The binder covered a mixed patch on a PhzA/PhzB family protein from Microbacterium sp.: a short strand, a neighbouring helix with both charged and aromatic side chains, and some loops, including a glycine-rich one. All structures and outcomes here were computed, and no affinity measurement backs any of them.

Target sequence: MSSVDSEADRERERNRATVRRFFELPICDERRALYAEDGVKEMATHGMRWTGQEALRRGDEYNLQFDSGWHHKEPTIWATEDPKVFWVEVDGEGARSFGGCDPLPVGGPYVFRITLDNGKIKLLREWSVKPTPPQ

Starting binder, 90 residues: MISKEEAKKIFEEIEREIKELKKQGKSYLEIVEHVVKRLEEYPPETRKEVAKVVLEKYGFSEMELRSSDPEVVATLIVDLVLGKLAKEEK

Predicted complex (target, then binder):
């Protein structure tokens, strides 16, 4: 393996560790700090997008308005040929308030595509099933 | 393209309808379905303008809503309106 390939492999492993750390953390300041200053979160299923650290902070506040106890189970992280790009499959679970009611258990599969730059998350795109309350 | 004032009028009508349906004891899903039908009466650009007005009113103008899907927009509106109602009743 050439020295260029070894450097790419080292970068990939550092970035994989950052991606894994993101899924180990709850919604919190430490997790948000994994994003670049101009980092973007895009909730593709819901058509919502937050750009930059202040918007990301407000996005965390938005999510916490309805959700509680959210966490991710063990992620499956797939590296790609690009050491900066990863795909993740993971289940999430927690509780969600529908229409101001007491929270009900929710959860399901998520897919993420995560692009890093200079060791920080530059773009995180998320796909999920929309949570629906029982009738 | 409608004005912000026109979008606000549409939202205020929908907000009033949500509150009335909640008083009637309609379920969350019944209320969302009603709002979906109301939004389907309008073109996609109008739905987006209504969503912007709602986000501004509820303090989330930092969010960019990129979807005009009536279900996505309706869910946003209903969640925010009913969530605020629940807080005010406490």
């Amino acid at each position: 393996m050439s020295s260029v390939d070894s450097e790419a492999d080292r970068e990939r492993e550092r970035n994989r560790a950052t991606v894994r750390r993101f899924f180990e953390l709850p919604i919190c300041d430490e997790r948000r700090a994994l994003y670049a200053e101009d980092g973007v979160k895009e909730m593709a299923t819901h058509g919502m997008r937050w750009t930059g650290q202040e918007a990301l902070r407000r996005g965390d506040e938005y999510n916490l308005q309805f959700d509680s106890g959210w966490h991710h189970k063990e992620p499956t992280i797939w590296a790609t040929e690009d050491p900066k790009v990863f795909w993740v499959e993971v289940d999430g679970e927690g509780a969600r308030s529908f229409g101001g009611c007491d929270p009900l258990p929710v959860g399901g599969p998520y897919v993420f595509r995560i692009t890093l730059d200079n060791g920080k998350i530059k773009l995180l795109r998320e796909w999920s099933v929309k949570p629906t309350p029982p009738q | 393209m409608i004005s912000k004032e026109e979008a606000k009028k549409i939202f205020e009508e929908i907000e009033r309808e949500i509150k009335e349906l909640k008083k009637q004891g309609k379920s969350y899903l019944e209320i969302v379905e009603h709002v979906v039908k109301r939004l389907e009466e309008y073109p996609p650009e109008t739905r987006k303008e209504v969503a912007k007005v709602v986000l501004e009113k509820y303090g989330f103008s930092e969010m960019e809503l990129r979807s005009s899907d009536p279900e996505v927009v309706a869910t946003l509106i209903v969640d925010l309106v009913l969530g605020k109602l629940a807080k005010e009743e406490k």

The binder's helix 2 met the target's loops, its 59–66 loop ran along the target's strand and helix, and its helix 4 reached both regions. A script chose the mutations, and each variant was compared with the best design up to that point, called the template.

The first variant was M63T+L82I. The binder's loop residue M63 had rested on the target's M48 and W50, and L82 in helix 4 on the target's G99. Predicted affinity was badly compromised, and no reliable pose emerged. Both new side chains branch close to the backbone, and threonine probably lacked methionine's reach, but the damage could not be assigned to either.

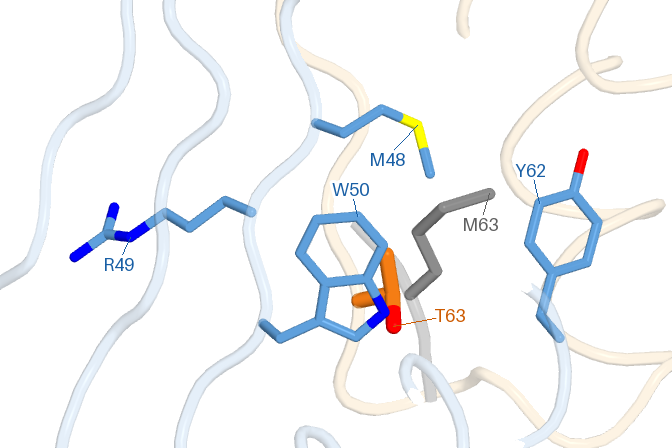
M63T beside target M48, R49, W50 and Y62, with the old side chain in gray, the new one in orange and target residues in blue. Each close-up shows one of several predicted models, with close polar atoms joined by dashes; only those that persist from model to model count as bonds in the text.

E62N changed a binder loop glutamate that had lain against the target's A55 and formed a salt bridge with R58, though near the like-charged E54. It was a predicted loss for binding. Asparagine kept only the A55 contact, suggesting that an acid here was worth having despite the nearby repulsion.

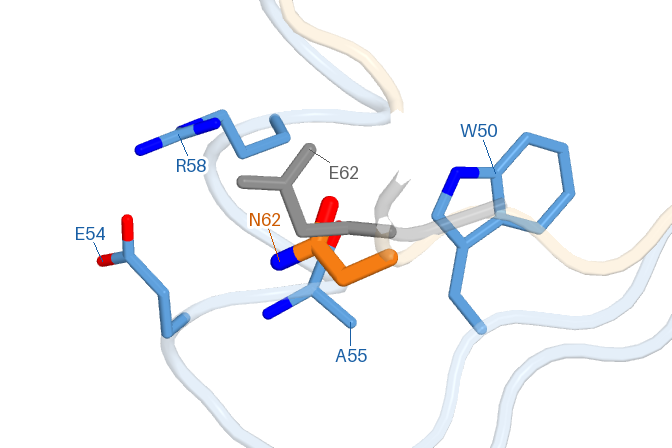
E62N with target W50, E54, A55 and R58.

M63L+E64L altered the same methionine and its neighbour, whose backbone had hydrogen-bonded to that of the target's R49. Modelled binding deteriorated sharply, and the binder could not be placed with confidence. Leucine can make the same backbone bond, so the cause may have been poorer shape at 63, the missing acid at 64, or both.

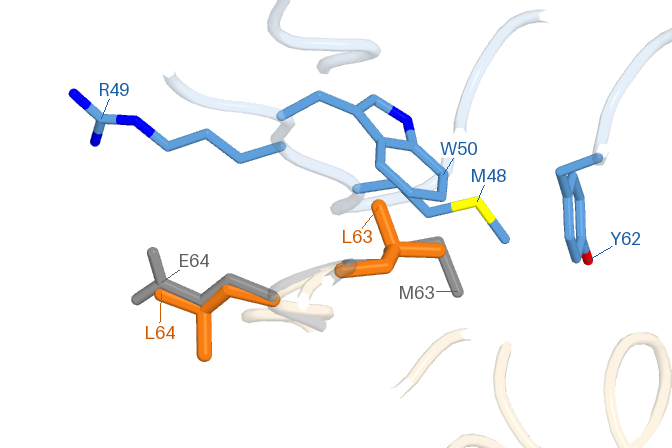
M63L+E64L laid onto the template's pose, with target M48, R49, W50 and Y62.

Y28D replaced the helix 2 tyrosine that had covered the target's F98, G99 and P133. This variant showed a large loss of predicted affinity and had no dependable pose. A short, charged side chain was probably a poor substitute for a broad ring on that largely nonpolar surface.

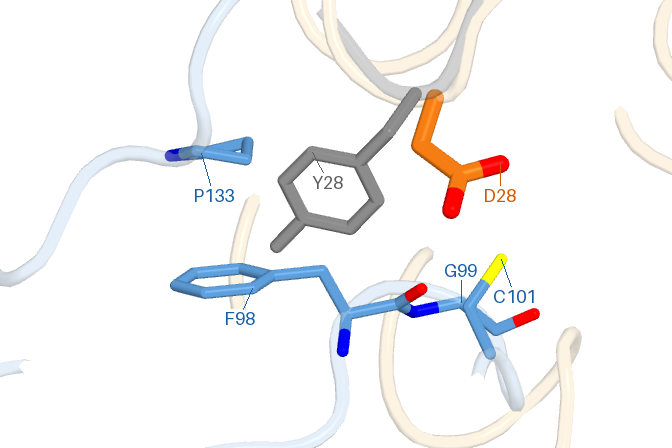
Y28D laid onto the template's pose, with target F98, G99, C101 and P133.

F60Y+E62D paired two conservative loop changes. The binder's F60 had leaned on the target's R58 and Y62, while E62 had touched A55 and bridged to R58. Predicted affinity improved, and this became the template. Y60 contacted the target's W50 and Y62 and hydrogen-bonded to Q65, while D62 kept A55 but lost the salt bridge. Elsewhere, the binder's E64 settled against R49, and its E71 and V72 lost their contacts with the target's K130 and H46. The added hydroxyl was a plausible source of the gain, although it was not tested alone.

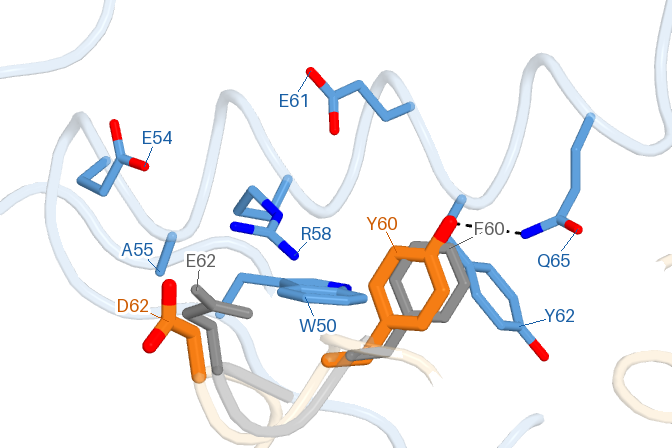
F60Y+E62D with target W50, E54, A55, R58, E61, Y62 and Q65.

In L65D+L76Y, the binder's loop residue L65 had only grazed the target's H46, G47 and M48, and L76 in helix 4 had sat against the target's Y62. The pair was a loss for modelled binding. D65 stayed marginal and Y76 lay on M48 instead. The binder's L80 gained the target's F66, but M63 came away from Y62. Either the bulkier ring or the new charge may have disturbed the nonpolar packing.

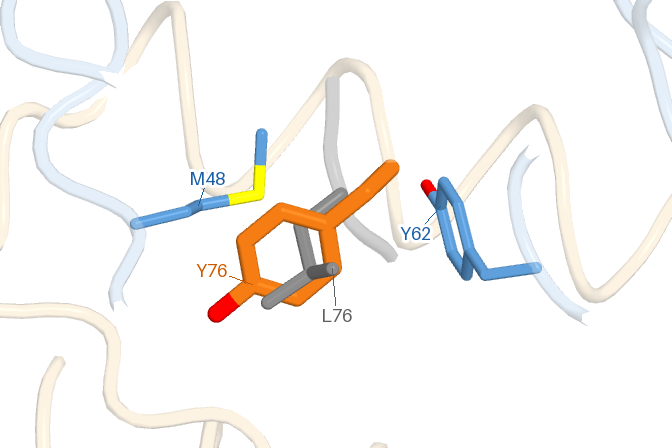
L76Y with target M48 and Y62.

K22R+L82V involved two binder residues facing the target's G99: K22 in helix 1 had brushed it, and L82 had rested on it. Predicted binding deteriorated. R22 hydrogen-bonded to the G99 backbone and V82 kept its contact, while the binder's M63 again left the target's Y62. The local contacts did not explain the decline.

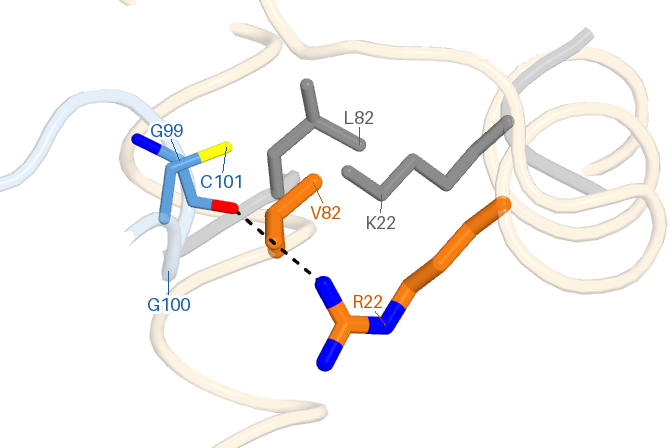
K22R+L82V with target G99, G100 and C101.

G83D added a side chain at a helix 4 position that had made no stable contact with the target. It gave a predicted affinity gain and joined F60Y+E62D in the template. D83 hydrogen-bonded to the target's Q65 and lay against Q65 and F66, and the binder's L80 also picked up F66. This mutation was isolated, and it probably worked by offering an acceptor to the glutamine amide while filling empty space. Replacing glycine may also have steadied the helix.

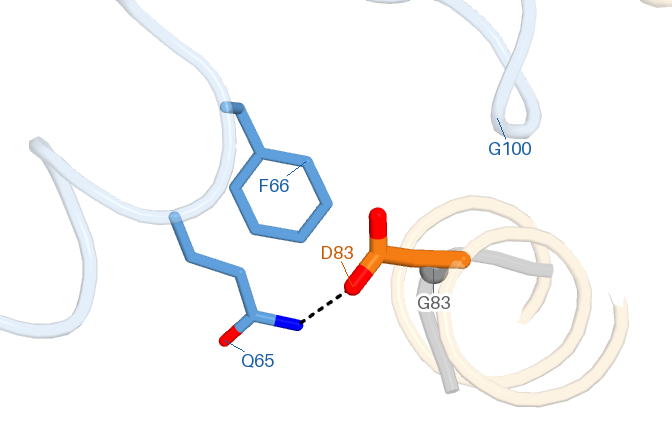
G83D with target Q65, F66 and G100.

V72Q+D79V made two changes in helix 4. V72 had been in only faint contact with the target's H46 and K130, whereas D79 had touched F66 and, in this template, formed a salt bridge with the target's R96. Computed affinity was severely compromised, with no convincing pose. Losing that charge pair was a reasonable suspect, though the glutamine could have contributed.

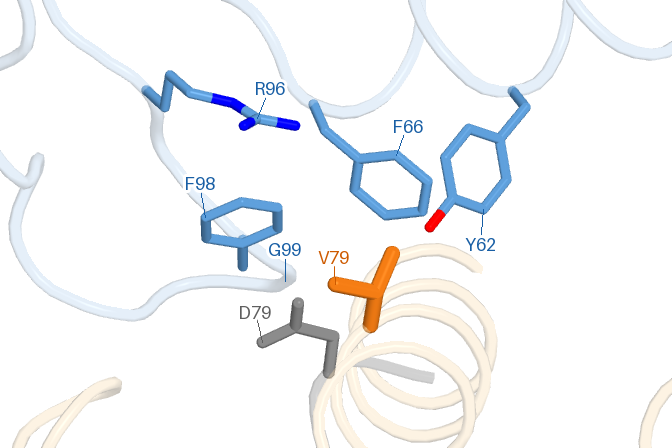
D79V with target Y62, F66, R96, F98 and G99.

K22S+Y28L shortened the binder lysine that skimmed the target's G99 and replaced the tyrosine over F98, G99 and P133. It was a large predicted loss for binding. S22 made no lasting contact, but L28 kept the tyrosine's partners and added P134. The binder's L29 and D79 gained hydrogen bonds to the target backbone at P134 and G99 respectively, while Y60 left the target's R58. The added contacts made the result hard to explain. Together with Y28D, it hinted that position 28 needed an aromatic ring, although K22S could not be excluded.

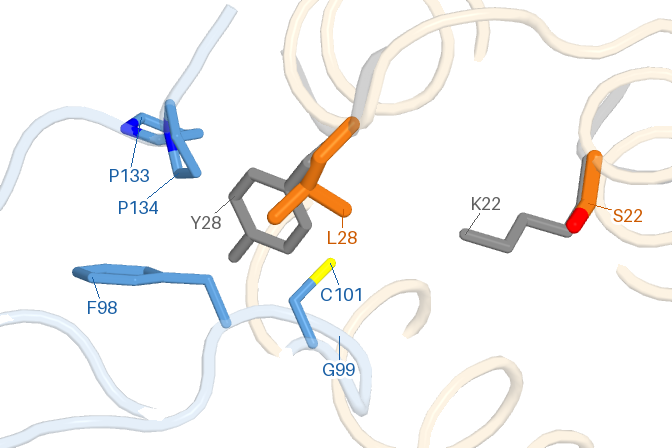
K22S+Y28L with target F98, G99, C101, P133 and P134.

M63Q+L80S made two nonpolar binder positions polar. M63 had nestled among the target's M48, W50 and Y62, and L80 in helix 4 against F66. Modelled binding deteriorated greatly, and no trustworthy pose was found. Glutamine has roughly methionine's length, but burying its amide would likely have been costly, and serine offered little to a phenyl ring. Either could have been responsible.

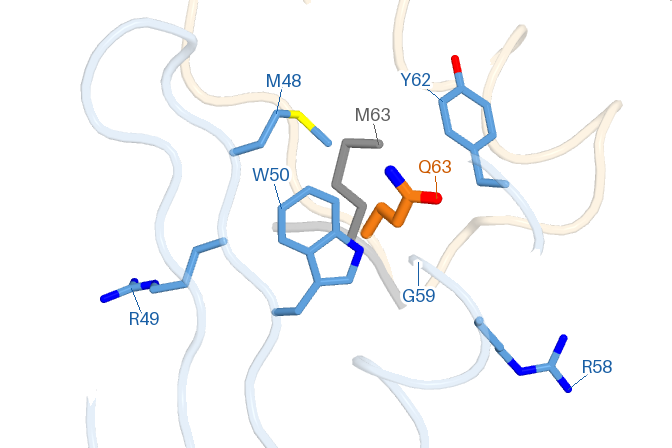
M63Q with target M48, R49, W50, R58, G59 and Y62.

Y60V removed the binder ring that had lain against the target's R58 and Y62 and hydrogen-bonded to Q65. The variant lost predicted affinity. Valine kept only Y62, and the binder's G59 lost its backbone hydrogen bond to R58. A new salt bridge from the binder's D62 to R58 did not compensate, which suggested that the reach and hydroxyl of tyrosine were useful.

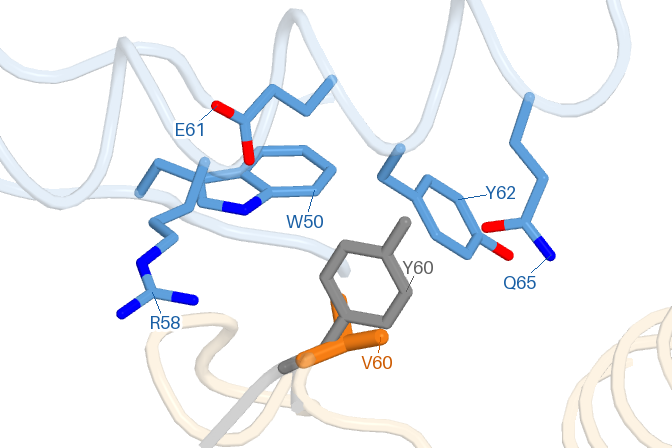
Y60V with target W50, R58, E61, Y62 and Q65.

E64A+L76M changed the binder glutamate that had met the target's R49 through both backbone bonding and packing, and the leucine on the target's Y62. Predicted affinity was heavily compromised. A64 retained just the backbone bond, and M76 came only loosely near M48 and Y62. The binder's L80 gained Y62 as M63 lost it. Thinner packing at both mutated sites was the likely cause, in unknown proportions.

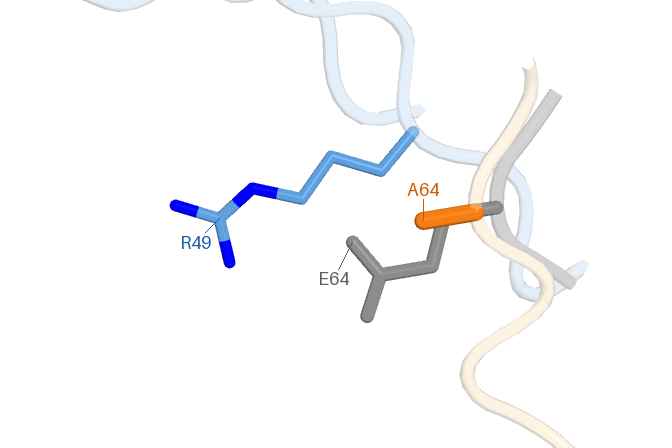
E64A with target R49.

Y58R replaced a tyrosine in the binder's helix 3 that had scarcely reached the target's R58. It was a major loss for computed binding. The new arginine was just as peripheral, and the only other change was the binder's L80 meeting the target's Y62, so the contacts did not account for it. Repulsion between the arginines, or poorer packing within the binder, was possible.

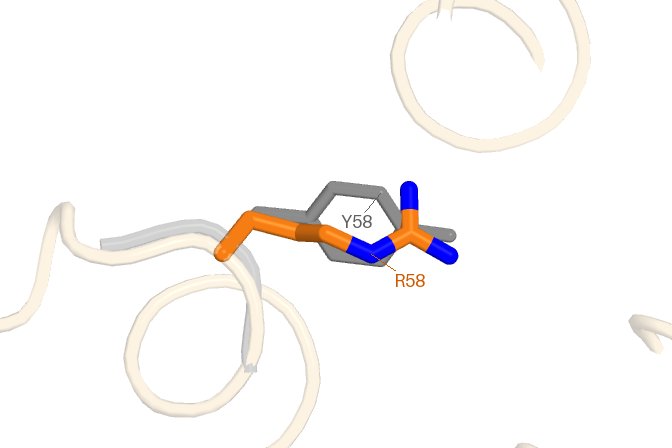
Y58R, with no target residue near enough to be drawn.

S27L+D62Y enlarged two binder loop residues. S27 had been at the fringe of the target's Q135, and D62, in this template, against W50, A55 and R58. Predicted binding deteriorated steeply. L27 found no steady partner. Y62 kept the aspartate's contacts and added the target's G59 and a hydrogen bond to the R58 backbone. However, the binder's Y60, L76 and D83 lost packing with the target's R58, Y62 and Q65 respectively. The large neutral ring may have gained its contacts at their expense, though S27L was not tested separately.

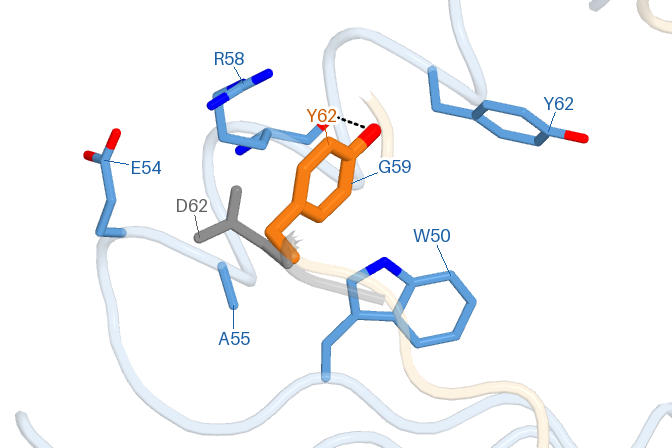
D62Y with target W50, E54, A55, R58, G59 and Y62.

D62E+R66D lengthened the binder's acid on W50, A55 and R58 and reversed a charge further along the loop. The binder's R66 had made a backbone hydrogen bond with the target's G47 and touched G47 and the like-charged R49. The variant gained predicted affinity and became the template. E62 restored the salt bridge to R58, while D66 kept the backbone bond and paired with R49. The binder's E64 also gained a salt bridge to R49 and a hydrogen bond to the target's T51. Better charge matching with both target arginines was the likely reason, though neither mutation could take sole credit.

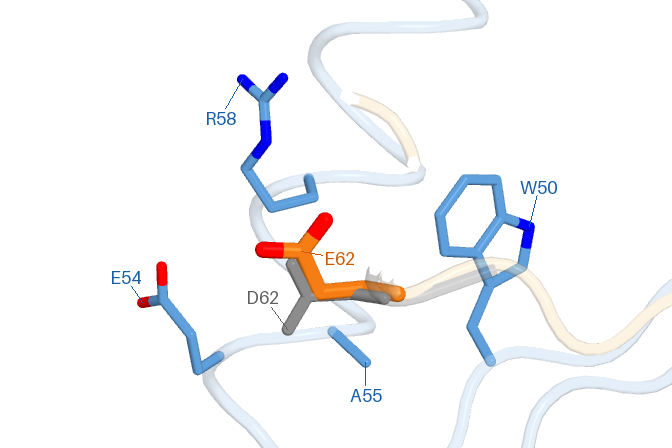
D62E with target W50, E54, A55 and R58.

That variant was the best overall, with a confidently modelled interface and much better predicted binding than the start. It carried F60Y+R66D+G83D, with position 62 back at glutamate.

Final binder: MISKEEAKKIFEEIEREIKELKKQGKSYLEIVEHVVKRLEEYPPETRKEVAKVVLEKYGYSEMELDSSDPEVVATLIVDLVLDKLAKEEK

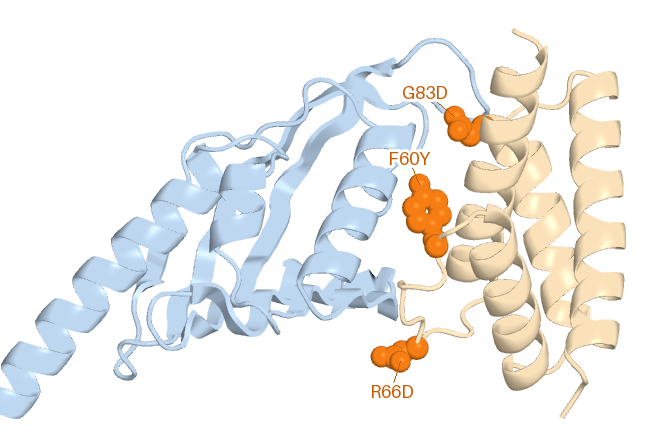
The whole final complex, with the target in pale blue, the binder in pale orange and side chains that differ from the start as orange spheres.

The predictions favored a binder loop that paired its backbone with the target's G47 and R49 and presented acids to the target's arginines: E62 toward R58, and E64 and D66 toward R49. They also favored hydrogen-bonding partners for the target's Q65, supplied by Y60 and D83. The nonpolar contacts came from the binder's M63 among M48, W50 and Y62, its L76 on Y62, L80 on F66, L82 on G99, and the Y28 ring over F98, G99 and P133. D79 beside the target's F66 also appeared worth keeping, though much of the evidence for these positions came from double mutants.

The changes to avoid, by the same predictions, were polar or reshaped side chains at those nonpolar positions, a small residue at 60, neutral residues at 62 or 64, and arginine at binder position 58. An extra contact was not enough on its own, since several variants gained a hydrogen bond or salt bridge and were still predicted to bind less well.